The target is a 4,5-dioxygenase from Betaproteobacteria: MPLIYHAHVYFLPEQISTAETLHGVLSKTLPASCWMGDLIHREVGPHTQPMFEINFDENLLIEVRALLEAQRGGLSVLIHPELTDDVEAHTDSASWLGEELALKIYTLSRGE

The starting binder is a nanobody: QVQLQESGGGLVQAGGSLRLSCAASGRSISDYAMGWYRQAPGKEREFVATISRSGLPKYADSVKGRFTISRDNAKNTVYLQMNSLKPEDTAVYYCAASVLGSAGGIRFRDLVDYWGQGTQVTVSS

Folding the sequences together gives this model.
């Protein structure tokens, strides 16, 4: 079973135009099998800034990471696998592009 | 905006089975994490099950092994298969959706953007 990965692209309210432009570029440059959500203009779950989410198969990890690094500009990106243990997913199994941001780990569960 | 409509509720004997459906319209559920909640009279709305947009399910301890959440994105519908029903499962069951596609589990309630109208499930002894 292929592992699903998430990328979260964060932005501050003053960076909305940058985030919208990046979202538009990614909609054309990401592999077709990737899913990309709309901009979420509030903090949700563990995320401490507004963001949008990308879901993709593990076999695309190298390509998607490279696209995000090339195109994110100054925006921070969290990349992690989707695991039953959400704490591990967002900590030990996570990686960051750009500045690492604080996460509300207490909102996550280990699935047990 | 997505609109959620539950169906499949009713009266069933203890030990019986029931399948709830949540039909979505306005937008595809493939963009959402989905969940089921329930509320008995005089109680707070309680987490039952969630399923991420990619299909990872999570369950309340009280329903594990008896209930199964599933999604059919082609039919724009989420299901809750309820087996081995008990009188304490009696409640109004609500479908829920979150724009955070990775959301799930007990804390999903704080992430719900859209609720359905609810469907009554009554389990008699």
């Amino acid at each position: 079973m292929p592992l699903i990965y998430h990328a979260h692209v964060y932005f501050l309210p003053e960076q909305i135009s940058t985030a919208e432009t990046l979202h538009g570029v990614l909609s054309k440059t990401l592999p077709a099998s990737c899913w990309m959500g709309d901009l979420i203009h509030r903090e949700v779950g563990p995320h401490t800034q507004p963001m949008f989410e990308i879901n993709f198969d593990e076999n695309l990890l190298i390509e998607v990471r490279a696209l995000l690094e090339a195109q994110r500009g100054g925006l921070s990106v969290l990349i992690h696998p989707e695991l039953t243990d959400d704490v591990e997913a967002h900590t030990d199994s996570a990686s960051w592009l750009g500045e690492e941001l604080a996460l509300k780990i207490y909102t996550l569960s280990r699935g047990e | 905006q997505v609109q959620l409509q539950e169906s499949g509720g009713g009266l069933v004997q203890a030990g019986g089975s029931l399948r709830l459906s949540c039909a979505a319209s306005g937008r595809s559920i493939s963009d959402y994490a989905m969940g089921w909640y329930r509320q008995a009279p005089g109680k707070e709305r309680e987490f039952v099950a969630t399923i991420s947009r990619s299909g990872l399910p999570k369950y309340a301890d009280s329903v594990k092994g008896r209930f199964t959440i599933s999604r059919d994105n082609a039919k724009n519908t989420v299901y809750l298969q309820m087996n081995s029903l008990k009188p304490e499962d009696t409640a109004v069951y609500y479908c829920a959706a979150s724009v955070l596609g990775s959301a799930g589990g007990i804390r999903f309630r704080d992430l719900v953007d859209y609720w359905g109208q609810g469907t009554q499930v009554t389990v008699s002894s």

The site spans the target's strand residues Ile4, His6, Glu53 and Asn55, loop residues including Trp35, Arg42 and Glu82, and helical Asp86 and Thr107. Numbering runs sequentially along each chain, without an antibody scheme. All structures and outcomes here are computed, not measured. Each step is made on, and compared with, the working design, the best so far.

Q: Ser54 in the binder's CDR2 rests against the target's Ile4 and hydrogen-bonds to its Glu82. Is Ser54→Phe beneficial, detrimental or neutral?

A: Strongly detrimental, by prediction. No reliable bound arrangement emerges. The ring cannot replace the hydroxyl's hydrogen bond and is probably too bulky, so Ser54 stays.

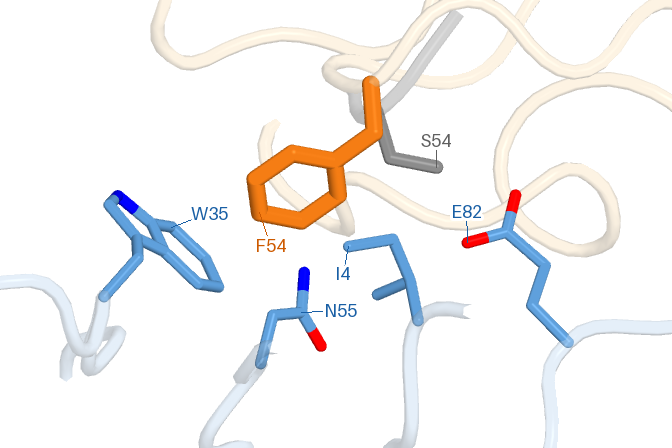
Ser54→Phe beside target Ile4, Trp35, Asn55 and Glu82, with the old side chain gray, the new one orange and target residues blue. Dashes in these pictures mark polar contacts in a single prediction; the text follows the consensus of the predictions, so the two can differ.

Q: Lys58 in CDR2 forms a salt bridge with target Asp86. In CDR3, Ser102 touches target His6 and hydrogen-bonds to target Glu53, while Arg109 has no lasting contact. Are Lys58→Arg, Ser102→His and Arg109→Ala together expected to increase affinity?

A: Yes, an increase is expected, and all three enter the working design. Arg58 keeps the salt bridge and adds a hydrogen bond to the backbone of target Leu83. His102 still touches the target's His6 but loses its Glu53, and Ala109 remains unengaged. Arginine's broader hydrogen-bonding group may help, but this step cannot apportion credit.

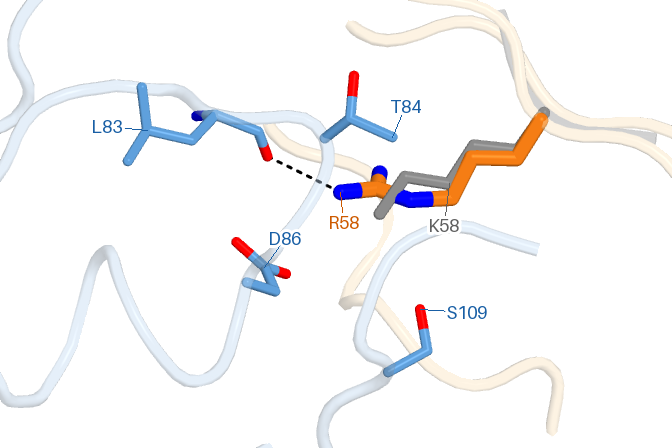
Lys58→Arg with target Leu83, Thr84, Asp86 and Ser109.

Q: Leu111 in CDR3 lies against target Gly45. Suppose Leu111→Ala were present. Would the nanobody become a poorer binder?

A: No, it is predicted to be a better one, and Ala111 is carried forward. Alanine only grazes target Arg42 and Gly45, so the contacts do not explain the gain.

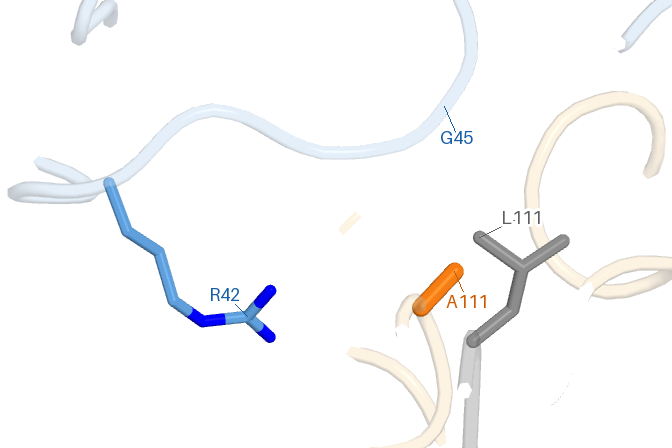
Leu111→Ala with target Arg42 and Gly45.

Q: The binder's Ser54 meets target Ile4 and Glu82, its CDR3 Leu100 leans on target Val44 and His47, and its His102 touches target His6. How do Ser54→Tyr, Leu100→Ser and His102→Arg alter recognition?

A: Predicted recognition worsens greatly, and none is kept. The binder can no longer be placed with confidence. Crowding at position 54 would echo the phenylalanine result, though losing leucine's hydrophobic surface or adding a long arginine could also contribute.

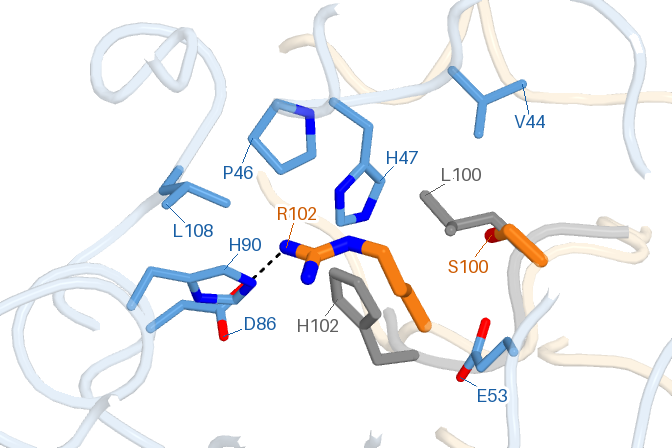
His102→Arg and Leu100→Ser with target residues including Val44, His47, Glu53 and Asp86.

Q: Arg27 in CDR1 forms a salt bridge with target Asp38, Ser54 hydrogen-bonds to target Glu82, and Gly105 in CDR3 has no stable partner. Could Arg27→Glu, Ser54→Tyr and Gly105→Val cost the binder some grip?

A: Yes, the modelled grip loosens sharply, and the working design stands. There is no dependable complex to inspect. Glu27 would face a like charge, and position 54 again carries a ring, but neither possible cause is isolated from the other or from Val105.

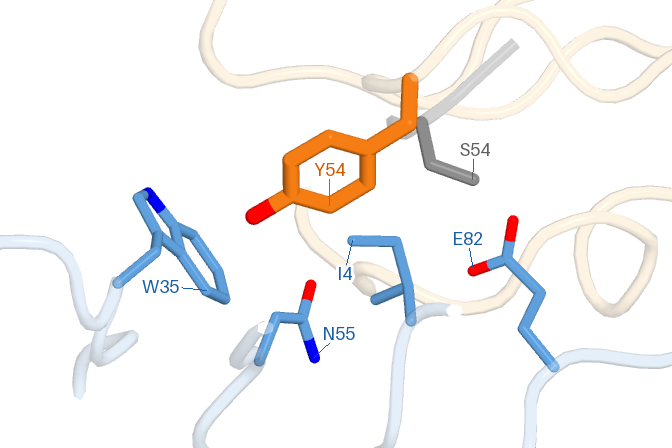
Ser54→Tyr with target Ile4, Trp35, Asn55 and Glu82.

Q: The binder's His102 sits against target His6. Which label fits His102→Ala: beneficial, detrimental or neutral?

A: Neutral, as computed, so His102 stays. Ala102 makes a backbone hydrogen bond to target Glu53, while the binder's Phe108 loses contact with target Thr107. Gain and loss may cancel, and the histidine ring appears dispensable.

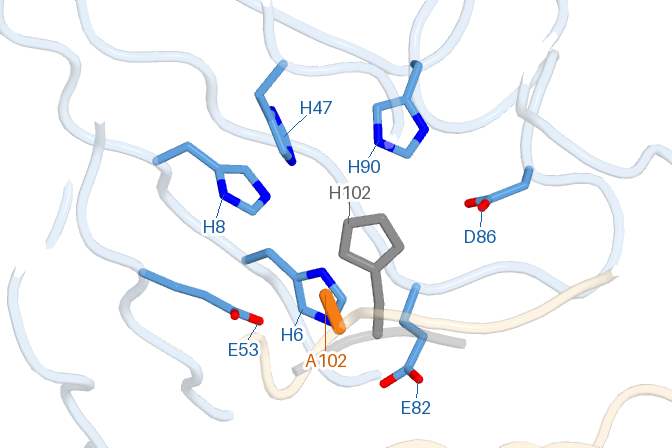
His102→Ala with target residues including His6, His8, His47 and Glu53.

Q: Arg53 in CDR2 lies on the target's Trp35 and hydrogen-bonds to its Asn55. In CDR3, Gly101 makes a backbone hydrogen bond to target Glu53, and His102 touches target His6. Should we expect Arg53→Phe, Gly101→Arg and His102→Ser to raise affinity?

A: No, little change is expected, and the set is not adopted. Phe53 settles against target Ile4 and Asn55, Arg101 takes over the contacts with target Trp35 and Asn55, and Ser102 brushes target His6. Elsewhere, Ser52 loses its bond to target Glu82, Ser54 leaves target Ile4, and Arg58 trades packing against target Thr84 for target Ser109. One arginine seems to stand in for the other.

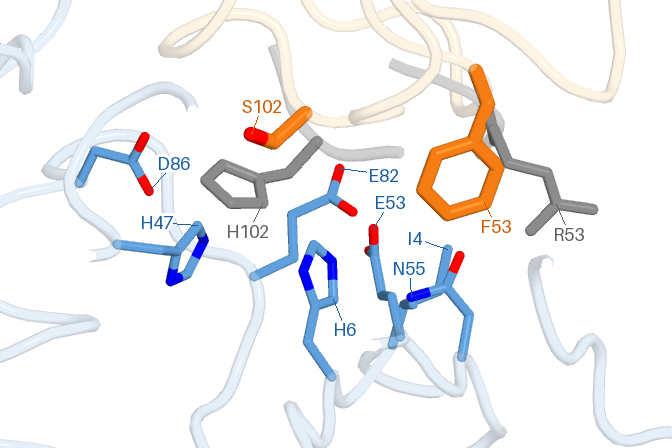
His102→Ser and Arg53→Phe with target residues including Ile4, His6, Glu53 and Asn55.

Q: Asp110 in CDR3 only skims target Arg42. How does Asp110→Asn change the way the binder recognises the target?

A: Modelled recognition worsens, so Asp110 remains. Asn110 holds no lasting contact, although the binder's Arg107 gains a hydrogen bond to the backbone of target Thr107. Aspartate's negative charge may attract the target's Arg42 even without close contact.

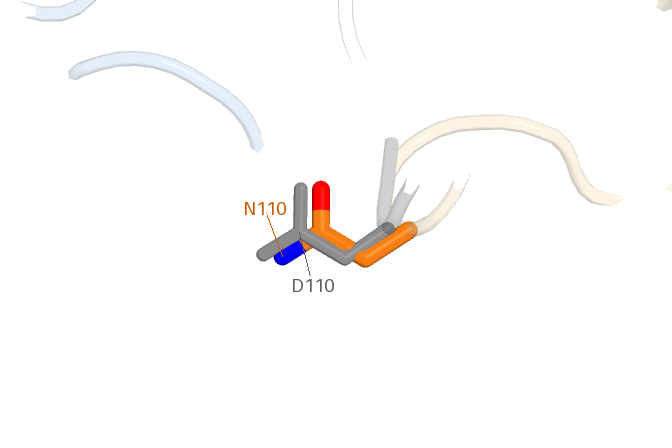
Asp110→Asn, with no target residue near enough to be drawn.

Q: The binder's Arg58 hydrogen-bonds to the backbones of target Leu83 and Thr84, nestles against target Thr84 and Asp86, and forms a salt bridge with the latter. Could Arg58→Gly loosen the grip?

A: Yes, a looser grip is predicted, and Arg58 is retained. Glycine loses all these contacts, which suggests that this patch rewards reach and positive charge.

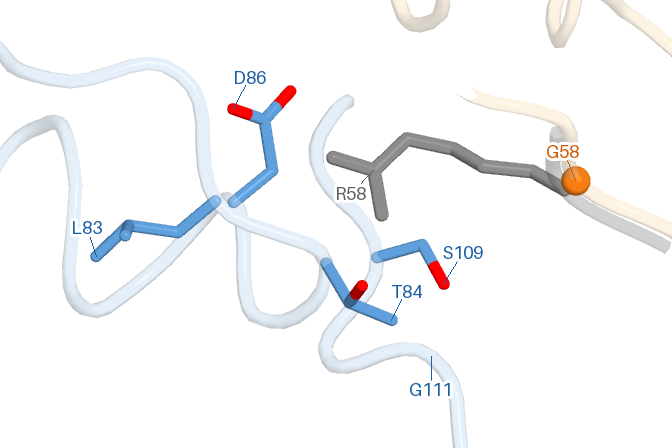
Arg58→Gly with target Leu83, Thr84, Asp86, Ser109 and Gly111.

Q: Phe108 in CDR3 rests on target Thr107. Suppose Phe108→Pro were present. Would this be a poorer binder?

A: No, it is predicted to be about as good, and the working design keeps Phe108. Proline makes no persistent contact, so the ring's packing probably contributes little.

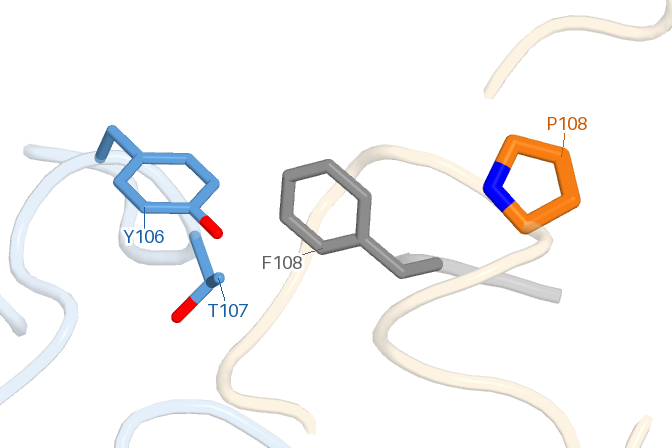
Phe108→Pro with target Tyr106 and Thr107.

Q: The binder's Gly101 bonds through its backbone to target Glu53. Is Gly101→Arg alone beneficial, detrimental or neutral?

A: Severely detrimental in the prediction, so glycine stays. No trustworthy binding mode appears. Arg101 is tolerated alongside Phe53 and Ser102, so here it may compete with the binder's Arg53 for target Trp35 and Asn55.

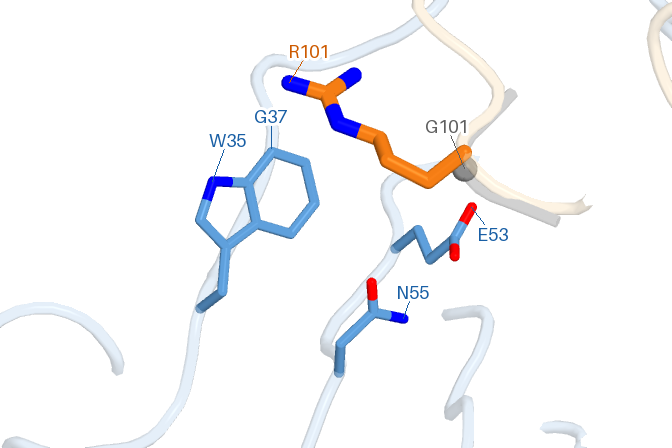
Gly101→Arg with target Trp35, Gly37, Glu53 and Asn55.

Q: The binder's Ser54 touches target Ile4 and bonds to the target's acidic Glu82. Is Ser54→Arg expected to increase affinity?

A: No, a large decrease is expected, and serine is kept. The complex is too uncertain to read. A complementary charge fares as badly as an aromatic ring, which points to size as the likely limit.

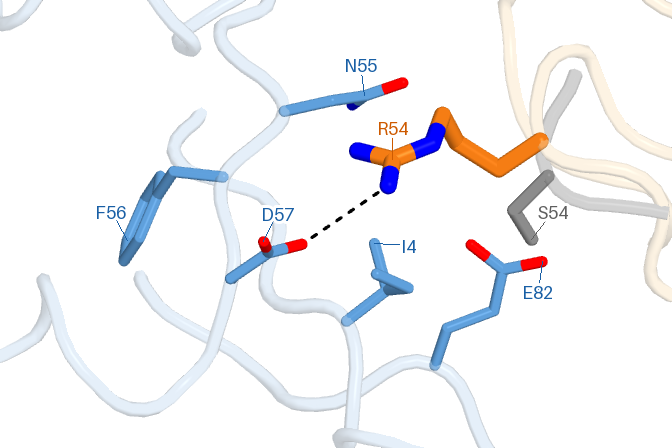
Ser54→Arg with target Ile4, Asn55, Phe56, Asp57 and Glu82.

Q: The binder's His102 still contacts target His6. With His102→Ser alone, would the nanobody bind more poorly?

A: No, it is predicted to bind better, and the starting serine returns to the working design. Ser102 makes only glancing contact with target His6 and Glu53, which leaves the gain unexplained. The earlier gain from three replacements thus probably comes from Arg58, Ala109 or both.

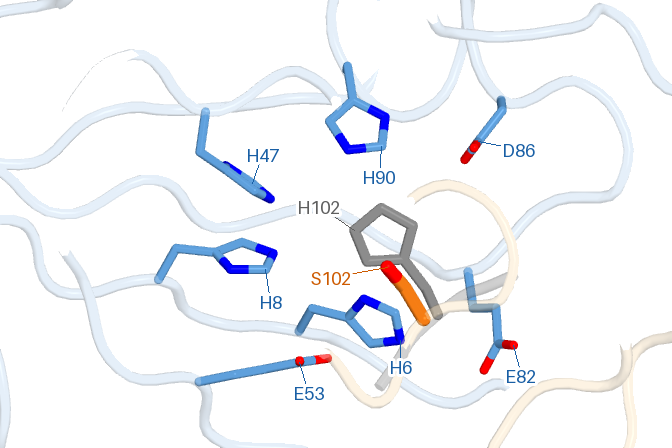
His102→Ser with target residues including His6, His8, His47 and Glu53.

Q: The binder's Ser102 now lightly brushes target His6 and Glu53. How does Ser102→Thr alter recognition?

A: Computed recognition worsens, and Ser102 stays. Threonine presses against the target's His6 but no longer reaches its Glu53. The added methyl may orient the hydroxyl less favorably. As with histidine, closer packing here brings no predicted advantage.

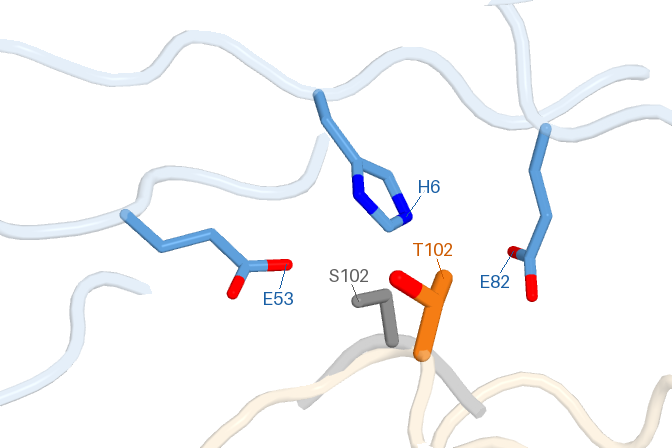
Ser102→Thr with target His6, Glu53 and Glu82.

Q: The binder's Gly101, now next to Ser102, keeps its backbone bond to target Glu53. Could Gly101→Arg cost some grip in this setting?

A: Yes, the predicted grip loosens drastically, and Gly101 remains. No convincing complex forms in the model. This variant differs from the tolerated Phe53, Arg101 and Ser102 combination only at position 53, so room for Arg101 depends on that residue. Two arginines probably crowd and repel each other.

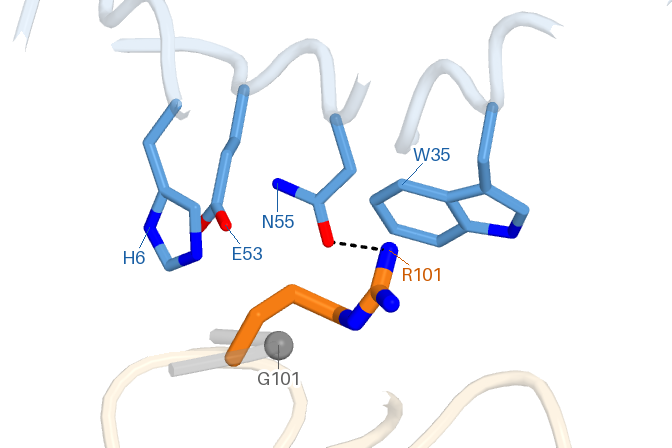
Gly101→Arg with target His6, Trp35, Glu53 and Asn55.

Q: Asp31 in CDR1 hydrogen-bonds to target Trp35. Would you call Asp31→Asn beneficial, detrimental or neutral?

A: Neutral, by prediction, and Asp31 is left in place. Asparagine preserves the hydrogen bond, suggesting that this contact needs a polar partner but no charge.

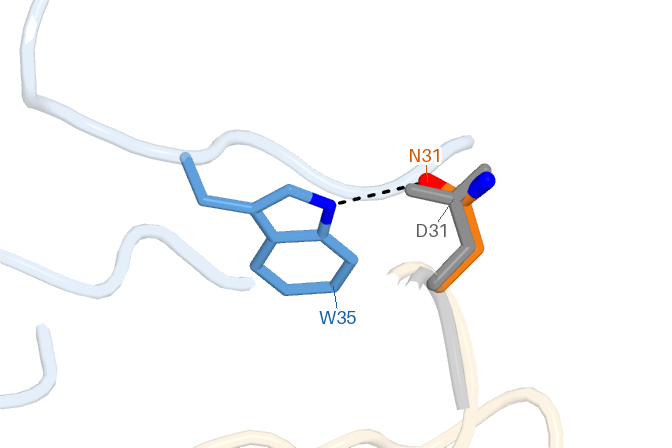
Asp31→Asn with target Trp35.

Q: The binder's Arg53 lies against target Trp35 and hydrogen-bonds to target Asn55. Is Arg53→Asp expected to strengthen binding?

A: No, much weaker binding is expected, and arginine stays. The binder's placement becomes unreliable. Aspartate probably lacks the packing surface that arginine or phenylalanine offers, and its charge may be unwelcome near the target's Glu53 and Glu82.

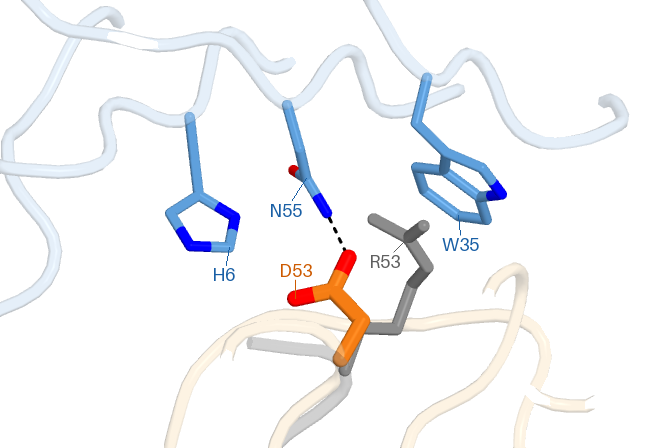
Arg53→Asp with target His6, Trp35 and Asn55.

The best design overall carries Lys58→Arg, Arg109→Ala and Leu111→Ala. It is predicted to bind far better than the start, with a confidently modelled interface.

Its sequence is: QVQLQESGGGLVQAGGSLRLSCAASGRSISDYAMGWYRQAPGKEREFVATISRSGLPRYADSVKGRFTISRDNAKNTVYLQMNSLKPEDTAVYYCAASVLGSAGGIRFADAVDYWGQGTQVTVSS

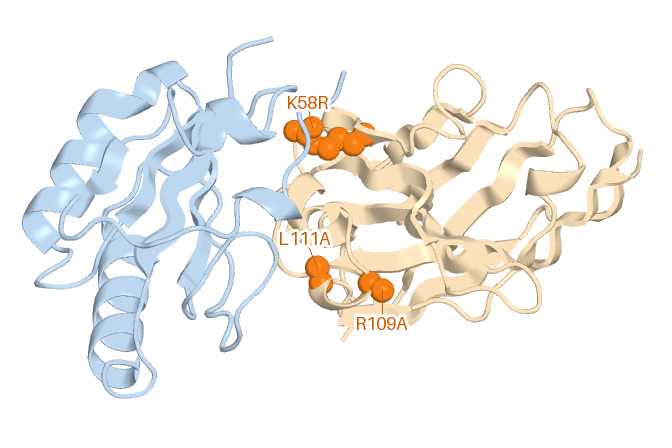
The whole final complex, with the target pale blue, the binder pale orange and side chains that differ from the start as orange spheres.

What, then, does this target want? In CDR2, the predictions favor a long, positive hydrogen-bond donor at position 58, where arginine engages target Leu83, Thr84 and Asp86. They favor small, polar Ser54 beside target Ile4 and Glu82, and Arg53 against target Trp35 and Asn55. In CDR3, they favor Gly101 bonded to target Glu53, serine over histidine or threonine at 102, a negative charge at 110 and alanine over leucine at 111.

The modelled interface also retains hydrophobic Val99 against target Ile40 and Leu100 against target Val44, His47 and Met51. Salt bridges join Arg27 to target Asp38 and Asp113 to target Arg42, though none of these binder positions is tested alone. Binder positions 31 and 108 appear more forgiving. The predictions argue against bulk at 54, aspartate at 53, removing the side chain at 58, and arginine at 101 while Arg53 is present.